Mutating an antibody Fv against cytochrome c

The starting design was an antibody Fv set across the N-terminal and C-terminal helical regions of a cytochrome c from Hyphomicrobiales, possibly one domain of a larger protein. The structures and binding effects described here, however believable, were computed rather than measured.

Target sequence: MHQQQGFALVTIYCADCHAVGLTGDSTYPPAPKFRELYQRFDVSFLEEALVEGLVAHPDMPEFEFDADQANDIIQYLVFLQTQ

Starting design: VH: EVQLVQSGAEVKKPGESLRISCKGSGYTFSNYSIEWVRQMPGKGLEWMGDIFLGNSVTTYSPSFQGHVTISADKSISTAYLQWSSLKASDTAMYYCARDGFESMEVLAYWGQGTLVTVSS VL: DIVMTQTPLSLPVTPGEPASISCKSSQSLLQSIAGINFLTWYLQKPGQSPQLLIYWASNRESGVPDRFSGSGSGTDFTLKISRVEAEDVGVYYCQNQFDTPHTFGQGTKLEIK

The predicted pose of the binder on its target:
């Protein structure tokens, strides 16, 4: 449900640069692999960052997620961190 | 093995409070949502709402908003469905479920159901 | 809310014959860029909890027999059973997983004639 919508959203918006799955490398080397984000921060609290479009790198596009989309992304990212 | 085990059947009177439970095992509880589904006697399935255990965010169907409370206690891997004042129309089977990814395949797990009977 | 409409509501079938169940949604369930239809099929056998059969309109869950197949896109979806067996008796539900509330169809009761 939410987790699957989150997978669809990261595939659409993030997969061009980031590795968004259980395996594989980021196609853009500075882009962290999403399964490793737990090494940087707690992904379960990203809602405000995703809604406000806070970007970590100048090469990242600014995104406009609503609260429902942000929560879907978070549920997928949380799943991904412990795999 | 992933399991969802629900609390036992309840017989209640209108106006009484009730909390039923859904305990998860065999997986990391905080990585998934738990949803609640109602099935009135002889009727179909109705989605009631869910809770994501990672941050406790809840979503309710408009049909159930304000009528039930969904909550969880992560320390014991348990989700709850709760009424402050039961009605006879709350007589139903209530299921909890978790669906989500395992190795990027979608799998679903359902509790055994909790029969709630509310009668005068 | 997305309304899910199943037809037929009752489906008597002779064992070994095919069965087909239609599910129509009031809004598209397709995330067109990802190419994912957020439509799920369940079977509830008599006296049991529902079990997942098909996710994303056409993906069979692990352990589900290959006589079950899902098809369709957007607003029109179909579940097919190529050869009905006695163990297939129960109520089949489609569910919208595109948007909350994640509404179910009314159910299709499959019975052996």
């Amino acid at each position: 449900m939410h987790q699957q919508q989150g997978f669809a959203l990261v595939t659409i918006y993030c997969a061009d640069c980031h590795a968004v799955g259980l395996t594989g490398d980021s196609t853009y080397p500075p882009a962290p692999k999403f399964r490793e984000l737990y090494q940087r921060f707690d992904v379960s609290f990203l809602e405000e960052a995703l809604v406000e479009g806070l970007v970590a790198h100048p090469d990242m596009p600014e995104f406009e997620f609503d609260a429902d989309q942000a929560n879907d992304i978070i549920q997928y990212l949380v799943f991904l961190q412990t795999q | 093995e992933v399991q969802l085990v629900q609390s036992g059947a309840e017989v209640k009177k209108p106006g009484e409070s009730l909390r039923i439970s859904c305990k998860g095992s065999g997986y990391t509880f905080s990585n998934y949502s738990i949803e609640w589904v109602r099935q009135m006697p002889g009727k179909g399935l109705e989605w009631m709402g869910d809770i994501f255990l990672g941050n406790s965010v809840t979503t309710y169907s408009p049909s159930f908003q304000g009528h039930v409370t969904i909550s969880a206690d992560k320390s014991i891997s348990t989700a709850y469905l709760q009424w402050s004042s039961l009605k006879a129309s709350d007589t139903a089977m209530y299921y909890c479920a978790r669906d989500g990814f395992e190795s990027m395949e979608v799998l679903a797990y359902w509790g055994q159901g909790t029969l709630v009977t509310v009668s005068s | 809310d997305i309304v899910m409409t199943q037809t037929p509501l009752s489906l008597p079938v002779t064992p070994g014959e095919p069965a087909s169940i239609s599910c129509k949604s009031s809004q598209s369930l397709l995330q067109s860029i990802a190419g994912i239809n957020f439509l799920t099929w369940y079977l509830q056998k008599p006296g049991q909890s529902p079990q997942l059969l098909i996710y994303w309109a056409s993906n069979r869950e692990s352990g589900v027999p290959d006589r079950f197949s899902g098809s369709g896109s957007g607003t029109d979806f179909t579940l097919k059973i190529s050869r009905v067996e006695a163990e297939d008796v129960g109520v089949y539900y489609c569910q919208n997983q595109f948007d909350t509330p994640h509404t179910f169809g009314q159910g299709t009761k499959l019975e052996i004639k």

Residues are numbered sequentially along each chain, not by an antibody convention. Heavy-chain CDR-H3 lay over both regions, with its Phe101 and Met104 against target Phe7, Tyr76 and Phe79. CDR-H1 and CDR-H2 reached target Gln75, Val78 and Thr82, light-chain CDR-L1 followed the target from Gln4 to Ile12, and both chains touched target Met1. Each candidate was made from, and compared with, the best design so far, called the template.

1. Heavy-chain p.Tyr32Asn, in CDR-H1, sharply reduced predicted binding. The tyrosine had rested against target Gln3, and the candidate could not be placed reliably on the target. Asparagine lacks the broad ring, which may have supported both that contact and the shape of the loop. The template stayed.

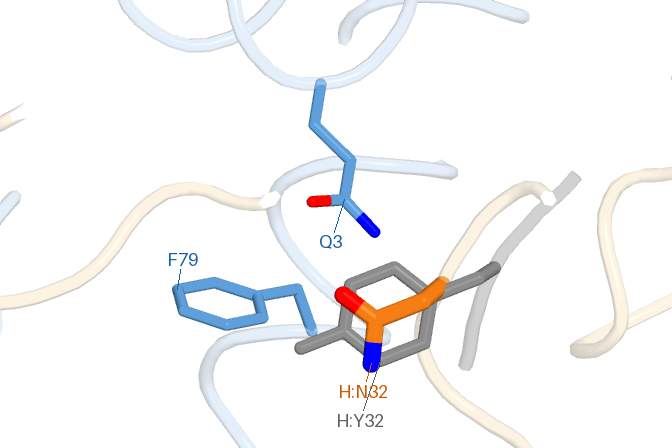
Heavy-chain p.Tyr32Asn is shown near target Gln3 and Phe79, with the old side chain gray, the new one orange and target residues blue. Dashes in these pictures mark polar contacts in a single prediction; the text counts only contacts that most of the models share.

2. Heavy-chain p.Asn31Leu and p.Phe101Ser together ranked worse and were dropped. Asn31, in CDR-H1, had hydrogen-bonded to target Thr82 and, through its backbone, to Gln3. Phe101 had packed against target Gln3, Gln4, Phe7, Tyr76 and Phe79. No dependable pose emerged. Leucine has no side-chain hydrogen bonds and serine covers little aromatic surface, so either mutation could have been responsible.

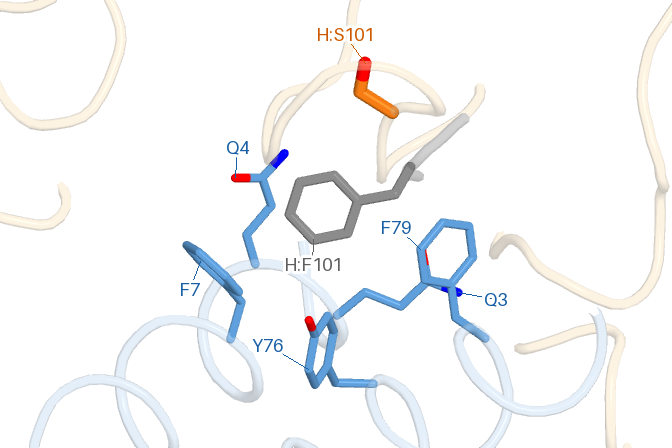
Heavy-chain p.Phe101Ser is shown with target Gln3, Gln4, Phe7, Tyr76 and Phe79.

3. With heavy-chain p.Phe101Tyr alone, computed binding went down steeply. The mutation added only a hydroxyl to the ring lying against the target's aromatic patch, yet the binder's position became uncertain. The site may have offered that hydroxyl neither room nor a polar partner. Phenylalanine was retained.

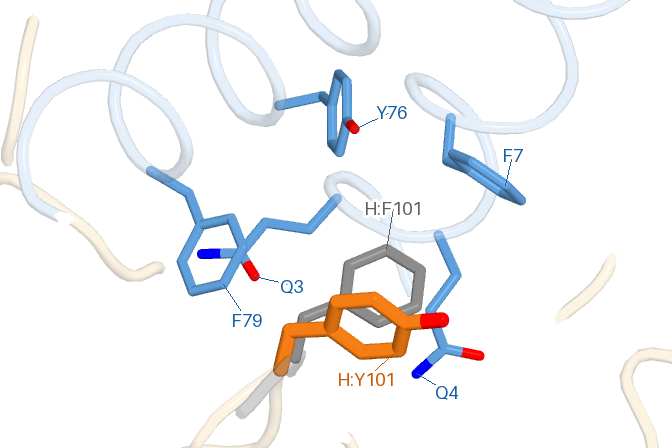
Heavy-chain p.Phe101Tyr is shown with target Gln3, Gln4, Phe7, Tyr76 and Phe79.

4. Heavy-chain p.Asp50Leu with light-chain p.Phe38Trp ranked far worse, leaving the template in place. Asp50, in CDR-H2, had hydrogen-bonded to target His2, while Phe38, in CDR-L1, had lain against target Gln4, Gln5 and Ala8. Leucine could not make that bond, and tryptophan may have been too bulky, but no trustworthy complex was available to separate the effects.

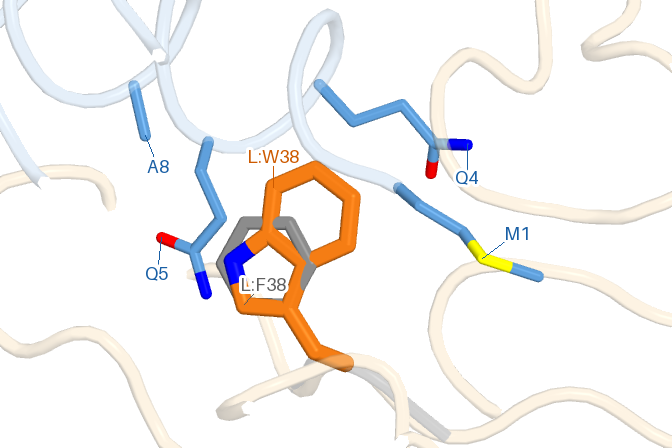
Light-chain p.Phe38Trp is overlaid on the template's pose near target Met1, Gln4, Gln5 and Ala8.

5. Light-chain p.Phe38Tyr and p.Gln97Asn greatly reduced predicted binding and were discarded. One added a hydroxyl to the ring beside target Gln4, Gln5 and Ala8; the other shortened a CDR-L3 side chain that had touched target Met1. Both were conservative, yet the pose was unresolved, suggesting a tight fit at one or both sites.

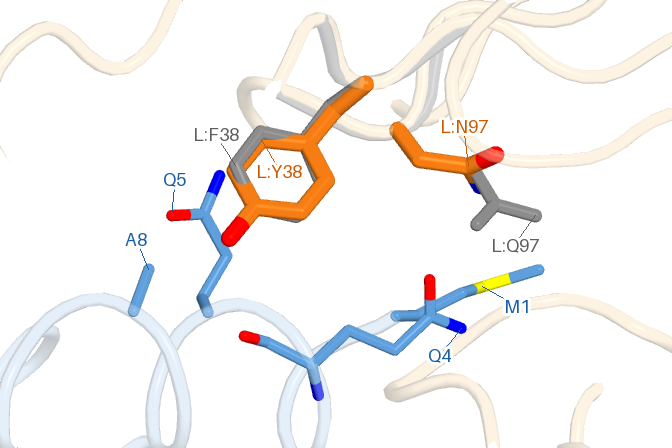
Light-chain p.Phe38Tyr and p.Gln97Asn are overlaid on the template's pose near target Met1, Gln4, Gln5 and Ala8.

6. Heavy-chain p.Val57Tyr and p.Asp99Asn improved predicted binding. In CDR-H2, valine had only grazed target Asn71, whereas the longer tyrosine packed against it and hydrogen-bonded to target Asp68. In CDR-H3, Asn99 kept the contact with target Met1 while shedding a negative charge. The tyrosine's reach offered the more visible explanation, though neither mutation was tested alone. This candidate became the template.

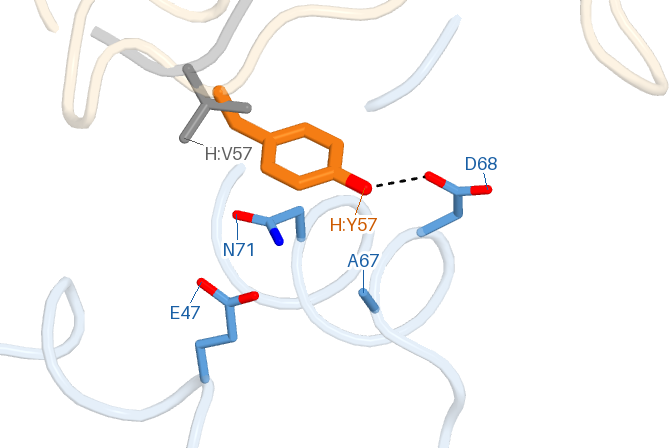
Heavy-chain p.Val57Tyr is shown with target Glu47, Ala67, Asp68 and Asn71.

7. After heavy-chain p.Asn99Tyr and light-chain p.Phe98Asp, predicted binding was essentially unchanged. Tyr99 touched target Gln4 as well as Met1. In CDR-L3, Asp98 hydrogen-bonded to target Gln5, which Phe98 had bound through its backbone. The mutations may have been neutral or may have offset each other, and neither was kept.

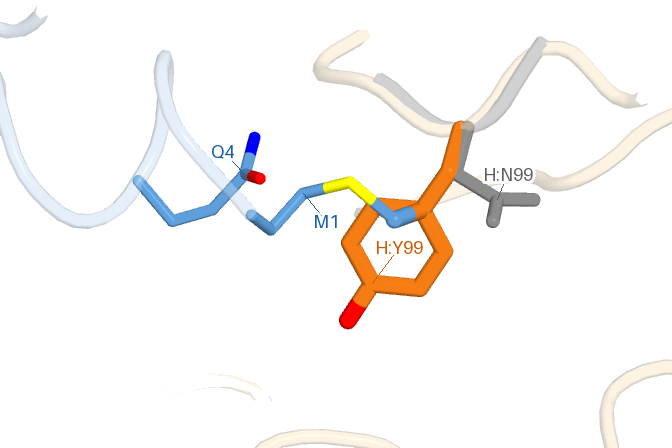
Heavy-chain p.Asn99Tyr is shown with target Met1 and Gln4.

8. Heavy-chain p.Asn31Gln and p.Asp50Asn sent computed binding far down, so the template stood. The original residues had hydrogen-bonded to target Thr82 and His2, respectively. Both replacements could still form such bonds in principle, but no credible pose was found. The extra length at 31 or the lost charge at 50 might have mattered.

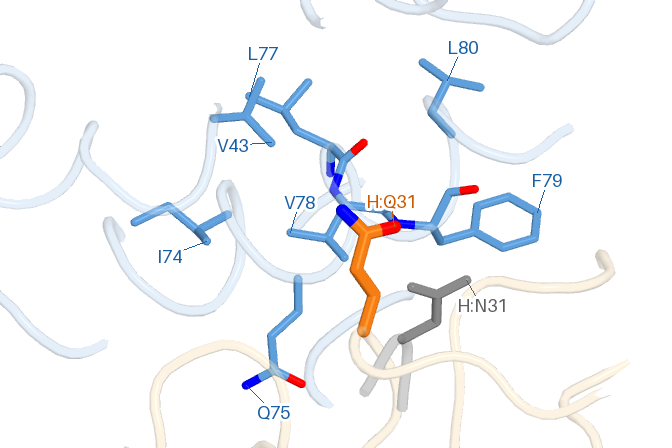
Heavy-chain p.Asn31Gln is overlaid on the template's pose near target Gln75, Val78 and Phe79.

9. Heavy-chain p.Phe52Lys with light-chain p.Trp56Ser ranked much worse and was set aside. Phe52, in CDR-H2, had covered target Gln75 and Val78. Trp56, in CDR-L2, had hydrogen-bonded to target Gln4 and packed against Gln4 and Phe7. Exchanging two rings for a charged chain and a small polar group probably removed too much packing, and the binder had no reliable placement.

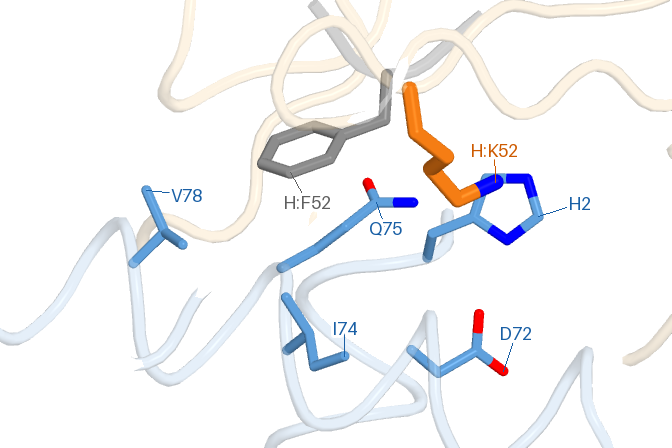
Heavy-chain p.Phe52Lys is overlaid on the template's pose near target Ile74, Gln75 and Val78.

10. Light-chain p.His102Gly, in CDR-L3, greatly improved predicted binding. In the template, the histidine had only brushed target Met1 and His2, and glycine merely brushed Met1. Light-chain Gln97 gained a hydrogen bond to target Gln4, while heavy-chain Asn99 and light-chain Phe38 and Trp56 each lost some packing. These contacts did not readily explain so large a gain; removing the side chain may have relieved crowding at the target's N-terminus. The candidate became the template.

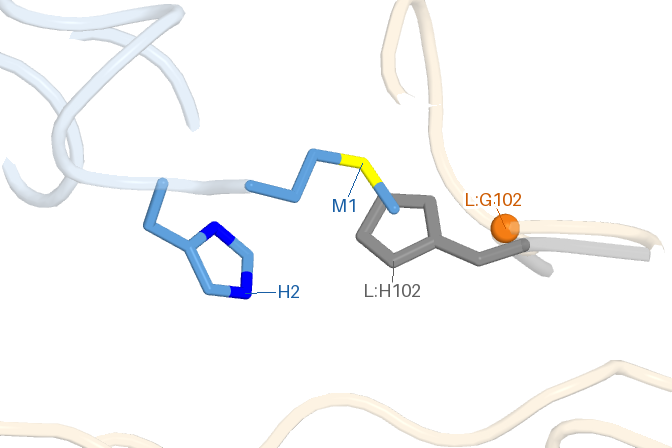
Light-chain p.His102Gly is shown with target Met1 and His2.

11. With heavy-chain p.Asn31Tyr and p.Glu105Asp, computed binding went up. The pose shifted. Tyr31 gave up a backbone hydrogen bond to target Gln3 and packed against Thr82 as well as Val78. In CDR-H3, Glu105 had made no lasting contact, but Asp105 hydrogen-bonded to the target backbone from Met1 through Gln4. A short carboxylate suits the exposed amide groups at the start of a helix, although the gain could not be assigned to one mutation. Heavy-chain Trp47 now reached target Met1 and heavy-chain Asn55 reached Ser44 and Phe45, while heavy-chain Tyr32 left Gln3. Both mutations entered the template.

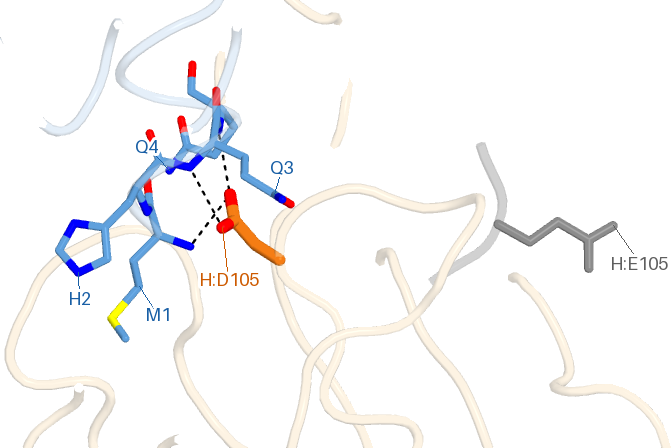
Heavy-chain p.Glu105Asp is shown with target Met1, His2, Gln3 and Gln4, the old binder laid onto the new pose.

12. Heavy-chain p.Ser103Arg with light-chain p.Gly102Leu reduced predicted binding. Arg103, in CDR-H3, scarcely met target Gln3 and Phe79, like the serine before it. Leu102 packed against target Met1, but that residue lost its contact with heavy-chain Trp47 and its backbone bond to light-chain Gln97. This fitted the idea that Met1 needed room, though the arginine may have contributed. Neither mutation was adopted.

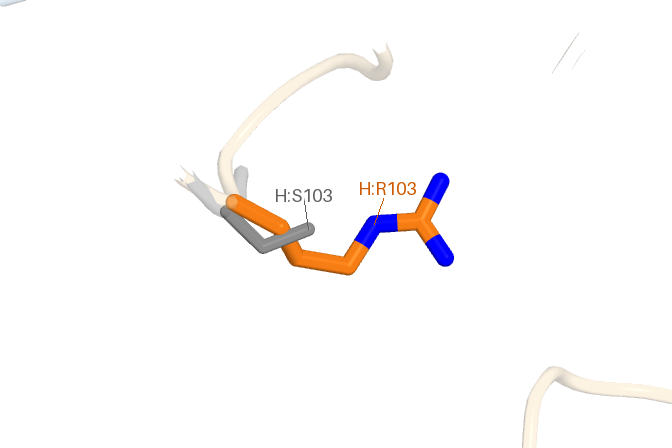
Heavy-chain p.Ser103Arg is shown with no target residue close enough to be drawn.

13. Heavy-chain p.Phe52Tyr ranked worse. The ring still covered target Gln75 and Val78, and it added packing and a hydrogen bond with target Ser44. However, heavy-chain Asn55 lost its packing against target Phe45. The hydroxyl may have disturbed the neighboring fit by more than its new bond repaid, and Phe52 stayed.

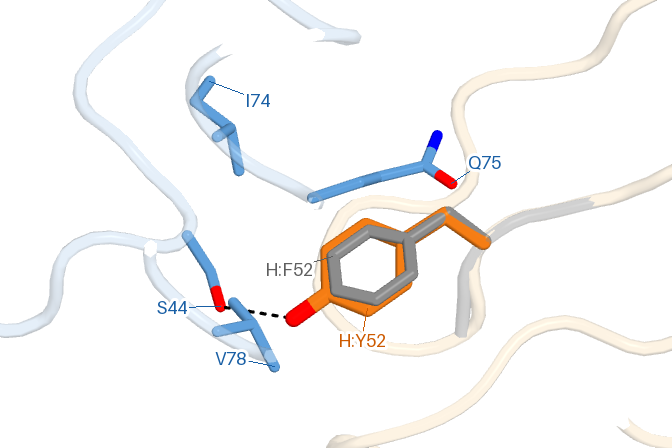
Heavy-chain p.Phe52Tyr is shown with target Ser44, Ile74, Gln75 and Val78.

14. Heavy-chain p.Asn55Ser, in CDR-H2, brought computed binding down. Asparagine had hydrogen-bonded to target Asn71 and the Ser44 backbone while packing against Phe45. Serine kept only the Asn71 bond, apparently being too short to bridge the target's helix and loop. New packing between heavy-chain Tyr57 and target Asp68 did not compensate, and Asn55 was retained.

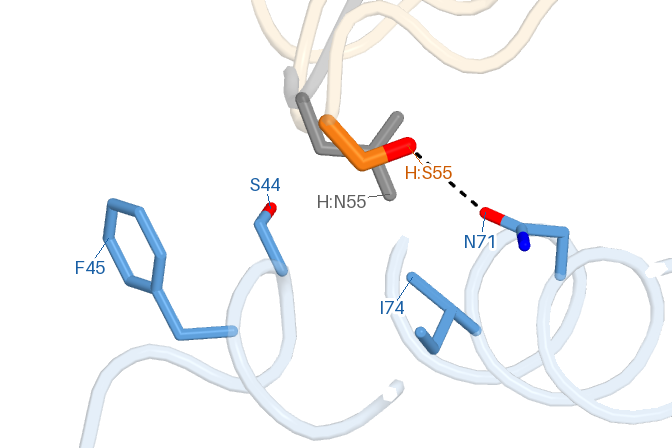
Heavy-chain p.Asn55Ser is shown with target Ser44, Phe45, Asn71 and Ile74.

15. Predicted binding was reduced by heavy-chain p.Gly54Asn and p.Met104Asn, which were not kept. Position 54, in CDR-H2, hardly touched the target with either residue. Met104 had packed against target Gln3, Gln4, Phe7, Tyr76 and Phe79, whereas Asn104 only grazed Leu22. The pose moved, restoring some earlier contacts but separating heavy-chain Asn55 from target Ser44 and Phe45. A short amide probably suited the aromatic patch poorly, though losing the glycine could also have strained CDR-H2.

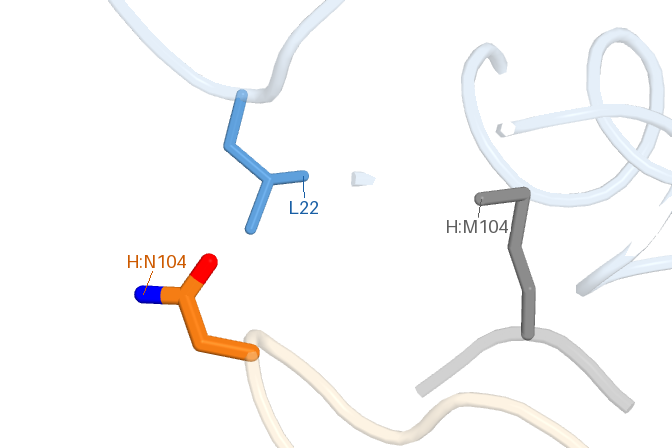
Heavy-chain p.Met104Asn is shown with target Leu22, the old binder laid onto the new pose.

16. Light-chain p.Ile33Phe, in CDR-L1, left predicted binding about the same. Both side chains lay against target Phe7, Ala8, Thr11 and Ile12, with a few contacts exchanged elsewhere. This largely nonpolar helix face seemed to accept either hydrophobic shape. The template kept isoleucine.

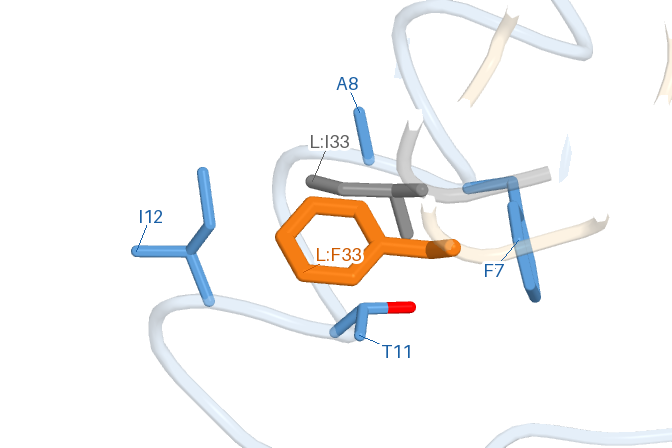
Light-chain p.Ile33Phe is shown with target Phe7, Ala8, Thr11 and Ile12.

17. With heavy-chain p.Phe52Asn, computed binding went down sharply. The ring over target Gln75 and Val78 was gone, and the complex could not be modelled with confidence. Together with the lysine and tyrosine candidates, this suggested a preference for a wholly nonpolar ring. The template was unchanged.

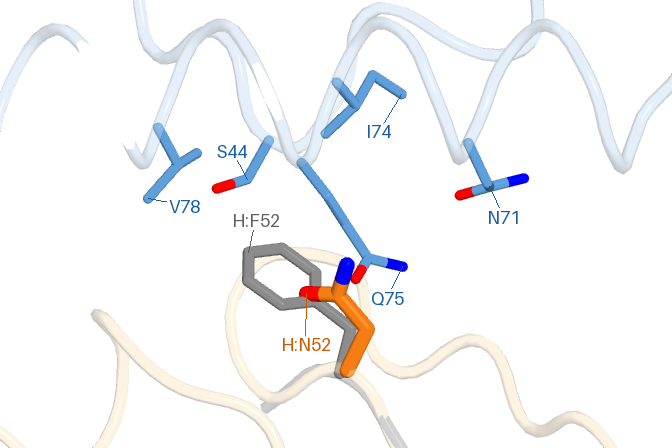
Heavy-chain p.Phe52Asn is overlaid on the template's pose near target Ser44, Gln75 and Val78.

18. Heavy-chain p.Met104Phe and p.Asp105Glu ranked far worse and were dropped. The pose shifted, and Phe104 touched target Leu22 instead of the aromatic patch. Glu105 had no persistent contact, forfeiting the aspartate's bonds to the target's first four residues. A rigid ring may have fitted less well than flexible methionine, and the longer acid may have misplaced its carboxylate, but their shares were not separated.

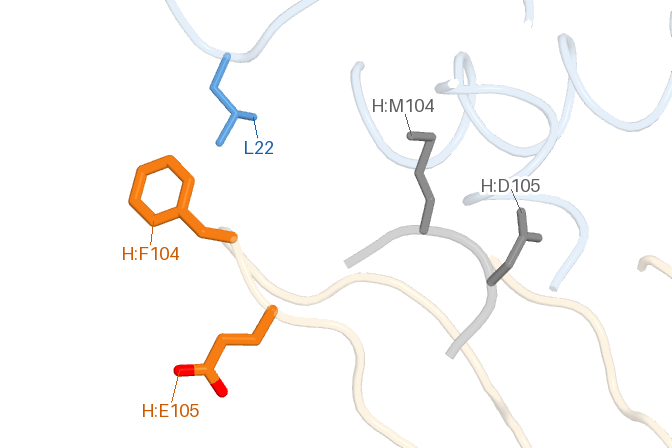
Heavy-chain p.Met104Phe and p.Asp105Glu are shown with target Leu22, the old binder laid onto the new pose.

The best design was candidate 11, which ranked far better than the start and had a confidently predicted interface. It carried heavy-chain p.Asn31Tyr, p.Val57Tyr, p.Asp99Asn and p.Glu105Asp, with light-chain p.His102Gly.

Final design: VH: EVQLVQSGAEVKKPGESLRISCKGSGYTFSYYSIEWVRQMPGKGLEWMGDIFLGNSYTTYSPSFQGHVTISADKSISTAYLQWSSLKASDTAMYYCARNGFESMDVLAYWGQGTLVTVSS VL: DIVMTQTPLSLPVTPGEPASISCKSSQSLLQSIAGINFLTWYLQKPGQSPQLLIYWASNRESGVPDRFSGSGSGTDFTLKISRVEAEDVGVYYCQNQFDTPGTFGQGTKLEIK

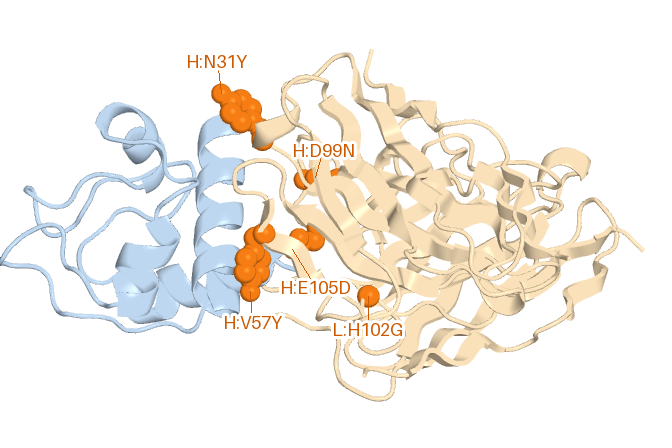
The whole final complex is shown with the target pale blue, the binder pale orange and side chains that differ from the start as orange spheres.

At the target's N-terminus, the predictions favored space and well-placed polar groups: glycine at light-chain 102 beside Met1, aspartate at heavy-chain 105 against the exposed backbone, and heavy-chain Asp50 bonded to His2. They favored hydrophobic side chains elsewhere, with flexible heavy-chain Met104 on target Phe7, Tyr76 and Phe79, heavy-chain Phe52 on Gln75 and Val78, and isoleucine or phenylalanine at light-chain 33 along the first helix. Around the edges, heavy-chain Asn55 bridged target Ser44, Phe45 and Asn71, while heavy-chain Tyr57 reached Asp68 and heavy-chain Tyr31 covered Val78 and Thr82. The preferences at heavy-chain 31, 50, 57, 104 and 105 rested on paired mutations and were less certain.

The predictions argued against bulk at light-chain 102, a shorter side chain at heavy-chain 55, and added hydroxyls on heavy-chain Phe52 or Phe101. They also disfavored replacing the rings of heavy-chain Phe52 or Tyr32 with small polar groups, although Tyr32 and Phe101 were tested only in the starting pose. Overall, they favored a close fit to the target's nonpolar surfaces, with room left for its N-terminus.